The target is a DUF3297 family protein from Variovorax sp.

Target sequence: MTDAIERPPLPDHLSIDARSPHHVAAVFEHDIGIRFNGKDRTDVEEYCISEGWIKVPAGRALDRKGKPLLIKLKGRVEVFYR

Starting antibody Fv, with each chain numbered sequentially: VH: QVQLVESGPEMRKPGESLKISCKTSGYTFTSSWIAWVRQLPGKGLQWMGIIYPGNGITRYHPSVQGHVTMSTDSSLTTAYLQWSSLKASDTGIYYCARERFNPEEGPTLDSWGQGTLVTVSS VL: DIQLTQSPDSLAVSLGERATINCKSSQSLNFPNSLQNNLAWYQHKSGQPPKLLFFWISNRASGVSDRFSGSGSGTDFTLTIDNLQAEDVALYYCQHEGFTTINFGQGTKLEIK

All structures and binding effects here are computational predictions, not experimental measurements.

## Light CDR2 and CDR3

Is there any binding benefit from light N59S + G98A + T100V + T101Y? None: the set is a predicted liability. Light 98 keeps its backbone hydrogen bond to target R60, light 100 and 101 still skim that arginine, and light 59 still grazes target K39 and D40. These unchanged contacts don't explain the loss.

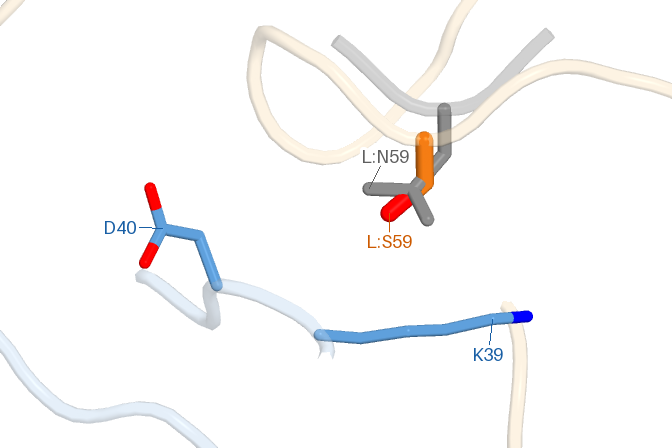
Light N59S beside target K39 and D40, with the old side chain gray, the new one orange and the target blue. These views use one predicted model apiece and draw its polar contacts as dashes; the text counts only contacts that most of the models share.

## Light CDR1 and F99

Would light L29I + N38L + F99Y outcompete the baseline? No, it is predicted to lose badly, with no reliable pose. Light L29 and N38 only brush target T42, but light F99 lies against target R60, L62 and P68 and hydrogen-bonds to R60 through the backbone. An added hydroxyl may suit that largely nonpolar spot poorly, though any of the mutations could be responsible.

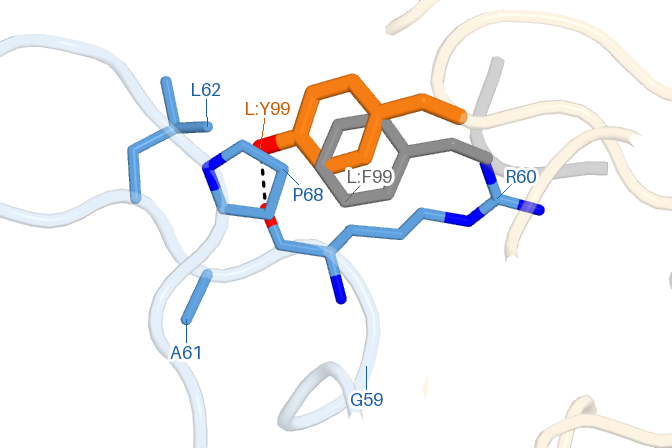
Light F99Y with target R60, L62 and P68.

## Aromatics on both chains

What's the verdict on heavy F101Y with light S34F + N37R + F99Y? Very unfavourable for predicted binding, and the model finds no convincing placement. In the baseline, heavy F101 covers target A58, G59 and I71, light N37 makes a backbone hydrogen bond to target T42, and light S34 grazes T42. With light F99 altered too, the blame can't be assigned.

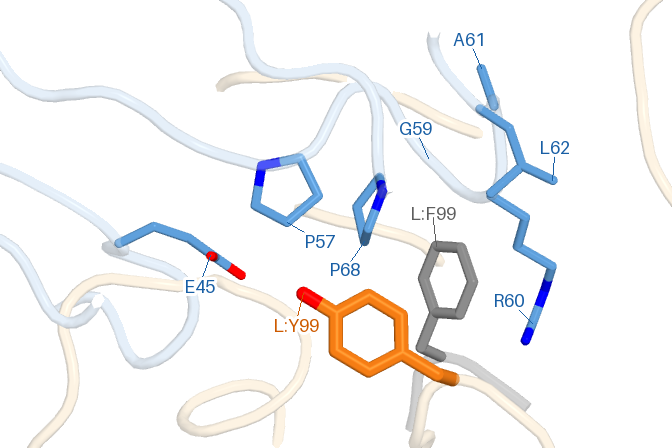
Light F99Y, overlaid on the baseline pose, near target R60, L62 and P68.

## Two valines and a charge reversal

Where does heavy E104R with light L35V + I57V stand? Behind the baseline in predicted binding. Shortening light 35 loses its packing on target E45 and P68, and shortening light 57 leaves it barely reaching target T42. Heavy R104 only skims target N37 and R41. Lost packing is a plausible cause, as is putting a positive charge near R41.

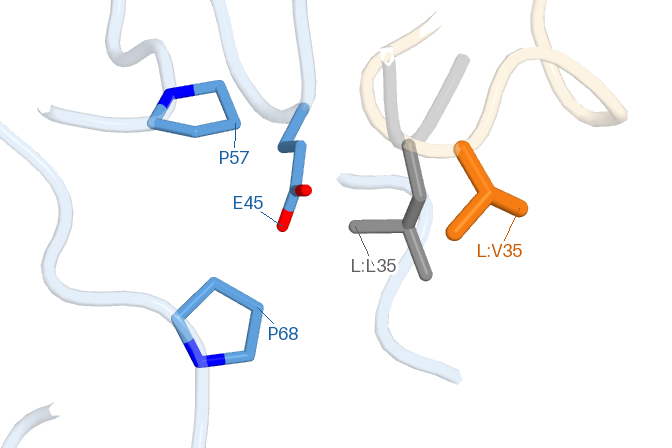
Light L35V near target E45, P57 and P68.

## An acid in light CDR1

Does light N38D favour binding or disfavour it? It disfavours it, in the model. Asparagine and aspartate both just graze target T42, so the contacts don't account for this single mutation's cost in the starting design.

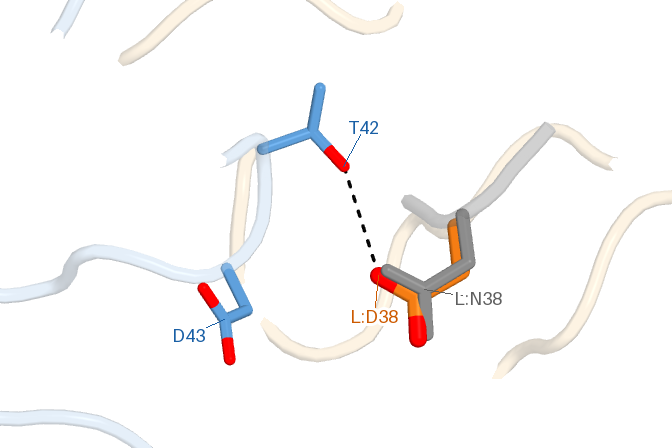
Light N38D beside target T42 and D43.

## Leucine in light CDR3

How does light F99L affect binding? Predicted binding suffers greatly, and no dependable pose remains. This variant isolates light 99. Leucine is hydrophobic too, so the patch formed by target R60, L62 and P68 probably needs phenylalanine's broad, flat ring.

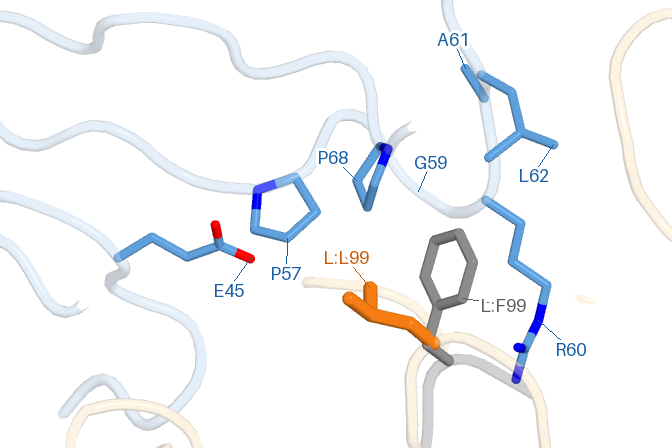
Light F99L with target R60, L62 and P68.

## Three rings and a glycine

Any benefit from heavy R59G + F101Y with light N38F + G98Y? None: this is a severe predicted liability, without a trustworthy pose. Heavy R59 has no lasting target contact and light N38 very little. Heavy F101 packs on the target, however, and light G98 is close enough for a backbone hydrogen bond to target R60. A ring in place of that glycine might crowd the site.

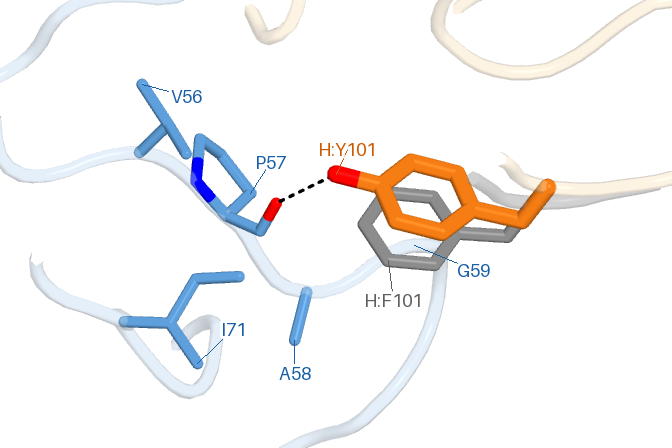
Heavy F101Y near target A58, G59 and I71.

## Light CDR1 and W56

Would light N30Y + N37Q + W56R outcompete the baseline? No, it would be expected to lose heavily, and its placement is uncertain. The baseline has hydrogen bonds from light N30 to target R82 and from light N37 to target T42, while light W56 rests on target R41 and D43. Replacing that ring with a positive charge beside R41 is one possible problem.

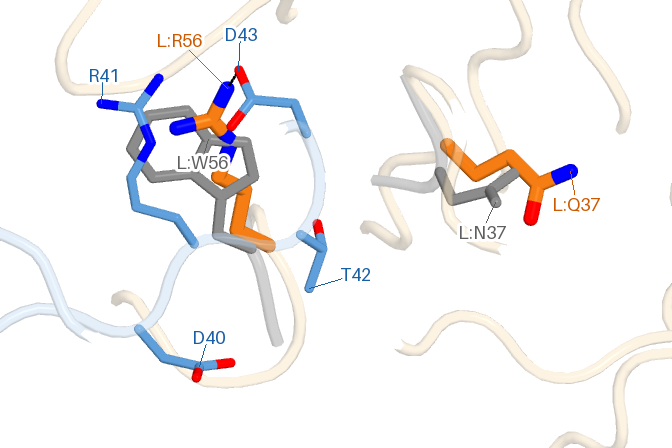
Light W56R and N37Q along target D40, R41, T42 and D43.

## Light 31, 97 and 100

What's the verdict on light F31M + E97W + T100Y? Favourable: predicted binding improves, and this becomes the baseline.

Light M31 keeps target I16, F28 and I34 from the wider hydrophobic patch that phenylalanine covered. Light W97 trades a salt bridge with target R60 for packing on G59 and R60, and heavy I50 now meets that arginine too. Light Y100 only skims it. Enclosing R60 may be worth more than the lost charge pair, but no mutation can be credited alone.

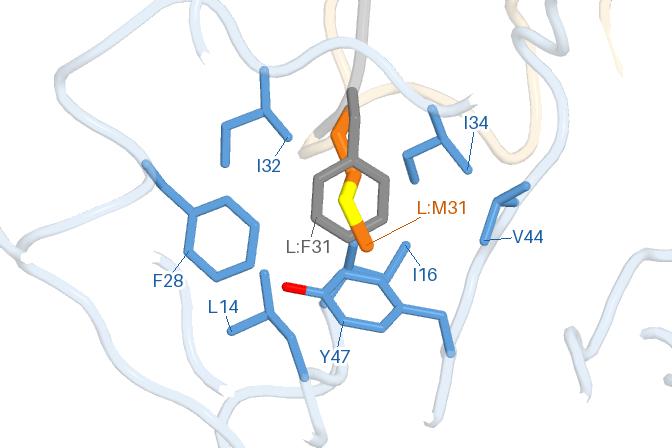
Light F31M among target L14, I16, F28, I32 and I34.

## A hydroxyl in heavy CDR3

Where does heavy F101Y stand by itself? Far behind the baseline in predicted binding. The tyrosine gains a hydrogen bond to the backbone of target P57 and stays on A58 and G59, but leaves I71. Light N30 also loses a hydrogen bond to target D31, and light W56 its packing on target K39. The new bond apparently can't pay for the disturbed fit.

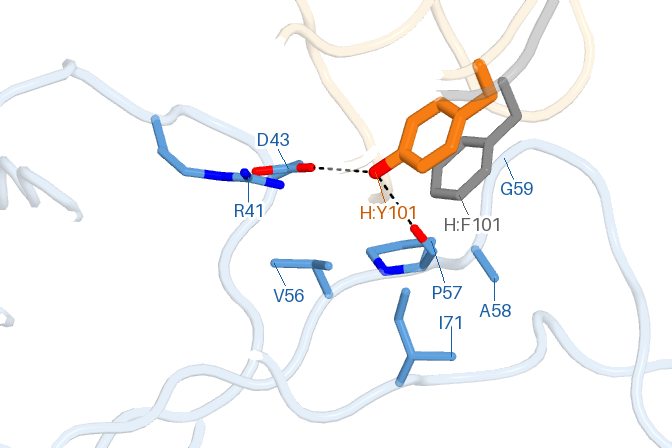
Heavy F101Y with target P57, A58, G59 and I71.

## Glycine in light CDR2

Does light S58G favour binding or disfavour it? The prediction favours it, so it joins the baseline. The serine's hydrogen bond to target D40 disappears, as does framework light S73's packing on target R82, while light W56 gains packing on target T42. Glycine's flexibility may let the loop settle more comfortably.

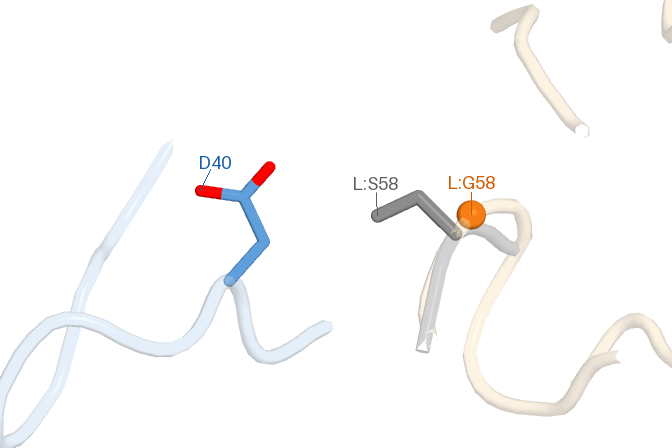
Light S58G beside target D40.

## An arginine in heavy CDR3

What is the effect of heavy R100N? Unfavourable: predicted binding weakens. Neither residue holds a steady contact with the target, so there is no direct explanation. The arginine may support the loop carrying heavy F101.

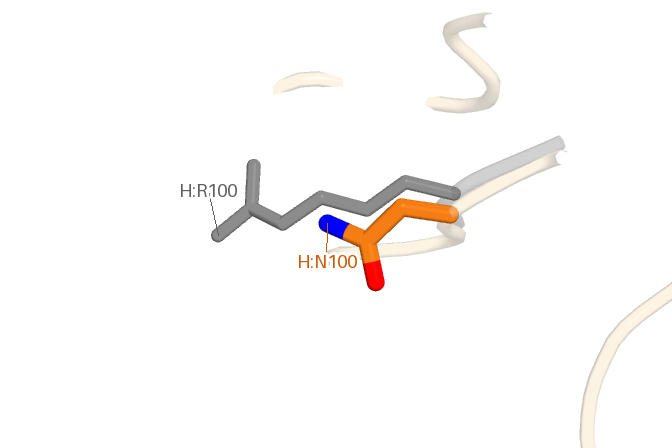
Heavy R100N, with no target residue close enough to draw.

## Light 31 and CDR3

Any benefit from light M31F + W97D + F99I + T101S? None: it's a major predicted liability. Light F31 regains target L14, V44 and E45, and light D97 forms a salt bridge with target R60. Light I99 keeps R60 and P68 but swaps L62 for P57, while light S101 stays peripheral.

Light Y100 picks up target L62 and G66, but light Q36 loses target P57 and light W56 loses T42. The added contacts don't rescue the variant, and removing the rings at light 97 and 99 may be why.

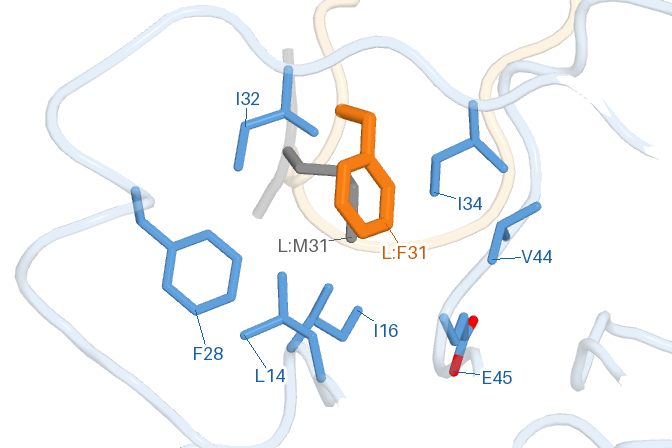
Light M31F with target L14, I16, F28, I32, I34, V44 and E45.

## Glycine in heavy CDR3

Would heavy E105G outcompete the baseline? No, it is expected to lose. The glutamate's slight contact with target K39 vanishes, and light W56 comes off target T42. A weak charge attraction or a steadier loop could explain the preference for glutamate.

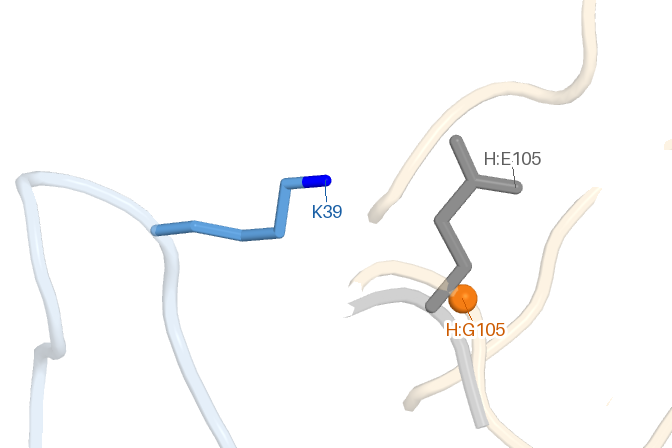
Heavy E105G near target K39.

## Larger side chains

What's the verdict on heavy I50F + F101Y with light N38W + I57R? Much weaker predicted binding, with no credible pose. Heavy I50 normally fits against target R60, while light I57 packs on target T42 and light N38 grazes it. Extra bulk may crowd both sites, and heavy F101Y is already costly alone.

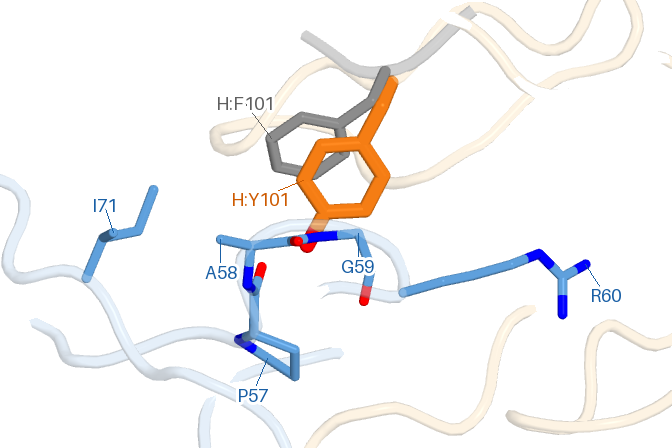
Heavy F101Y, overlaid on the baseline pose, near target A58, G59 and I71.

## Smaller side chains

Where does heavy W33Y + F101S with light N59G + Y100V stand? Far behind the baseline, with no well-defined predicted pose. The mutations shrink heavy W33's ring against target R60 and remove heavy F101's altogether. They also strip the light N59 side chain, which lies on target K39 and hydrogen-bonds to the D40 backbone; light Y100 has little contact to lose. The combined loss of packing is a likely cause.

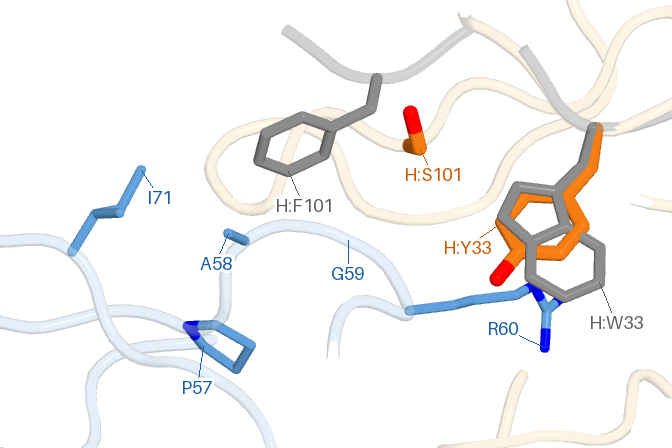
Heavy W33Y and F101S, overlaid on the baseline pose, near target A58, G59, R60 and I71.

## Around target K39 and T42

Does heavy E105L with light N37D + I57L favour binding or disfavour it? The model strongly disfavours it and can't settle on a pose. Heavy 105 loses its charge near target K39, light 57 changes shape against target T42, and light 37, which hydrogen-bonds to T42, turns acidic. Repulsion from target D40 and D43 is possible but unproven.

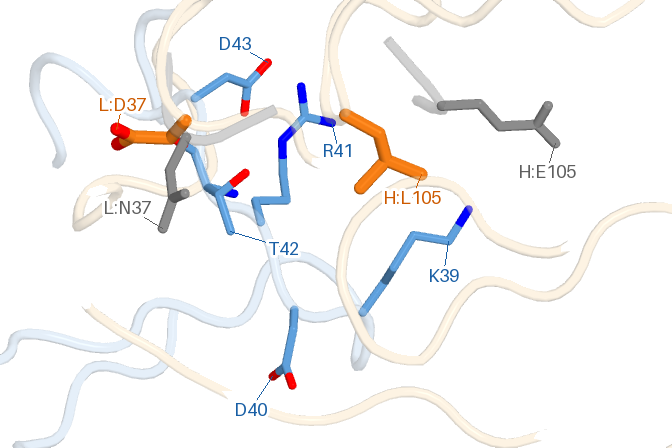
Light N37D and heavy E105L, overlaid on the baseline pose, along target K39 to D43.

## The edges of the interface

How does heavy S31D + Y52L with light N38D + Y100T affect binding? Favourably: predicted binding improves, and these mutations are kept. Neither heavy position has a steady target contact, and light 38 and 100 still only graze target T42 and R60. Elsewhere, heavy F101 gains packing on target P57 and light W56 loses T42, so the effect is probably indirect. Light N38D hurts alone in the starting design, so its partners or the new background may offset or change its effect.

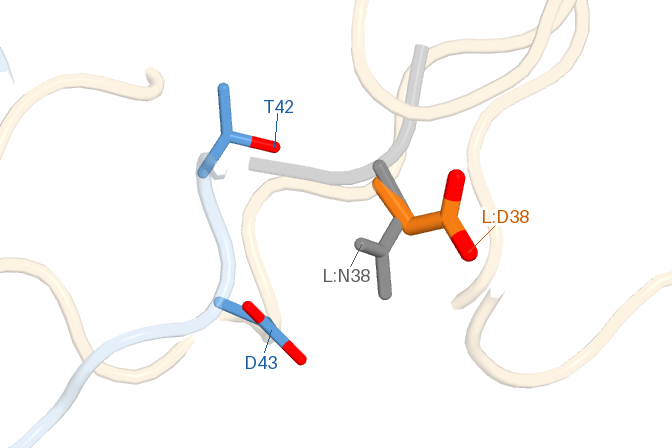
Light N38D next to target T42 and D43.

## What this target wants

This last variant is the best overall, with a confidently modelled interface and far better predicted binding than the start. It carries heavy S31D + Y52L and light F31M + N38D + S58G + E97W.

Final sequence: VH: QVQLVESGPEMRKPGESLKISCKTSGYTFTDSWIAWVRQLPGKGLQWMGIILPGNGITRYHPSVQGHVTMSTDSSLTTAYLQWSSLKASDTGIYYCARERFNPEEGPTLDSWGQGTLVTVSS VL: DIQLTQSPDSLAVSLGERATINCKSSQSLNMPNSLQNDLAWYQHKSGQPPKLLFFWIGNRASGVSDRFSGSGSGTDFTLTIDNLQAEDVALYYCQHWGFTTINFGQGTKLEIK

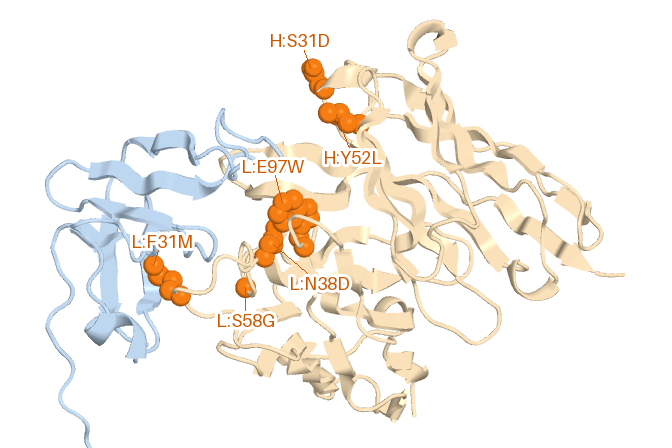
The final complex, with the target pale blue, the binder pale orange and side chains that differ from the start as orange spheres.

The predictions favour enclosing target R60. Heavy W33 and I50 and light W97 and F99 pack around it, heavy E99 supplies a salt bridge, and light G98 and F99 add backbone hydrogen bonds.

They also favour phenylalanine at light 99, against target L62 and P68, and at heavy 101, against target P57 to G59 and I71. Light M31 and P32 provide nonpolar cover for the patch around target I16 and F28, as heavy P103 does for target I71 and L73. Along target K39 to D43, the preferred arrangement has light W56 and I57 for packing, polar light N59, and glycine at light 58.

The clearest things to avoid are leucine at light 99 and tyrosine at heavy 101, with smaller predicted penalties for heavy R100N and E105G. An extra hydrogen bond or salt bridge is not enough reason to disturb a well-fitted ring.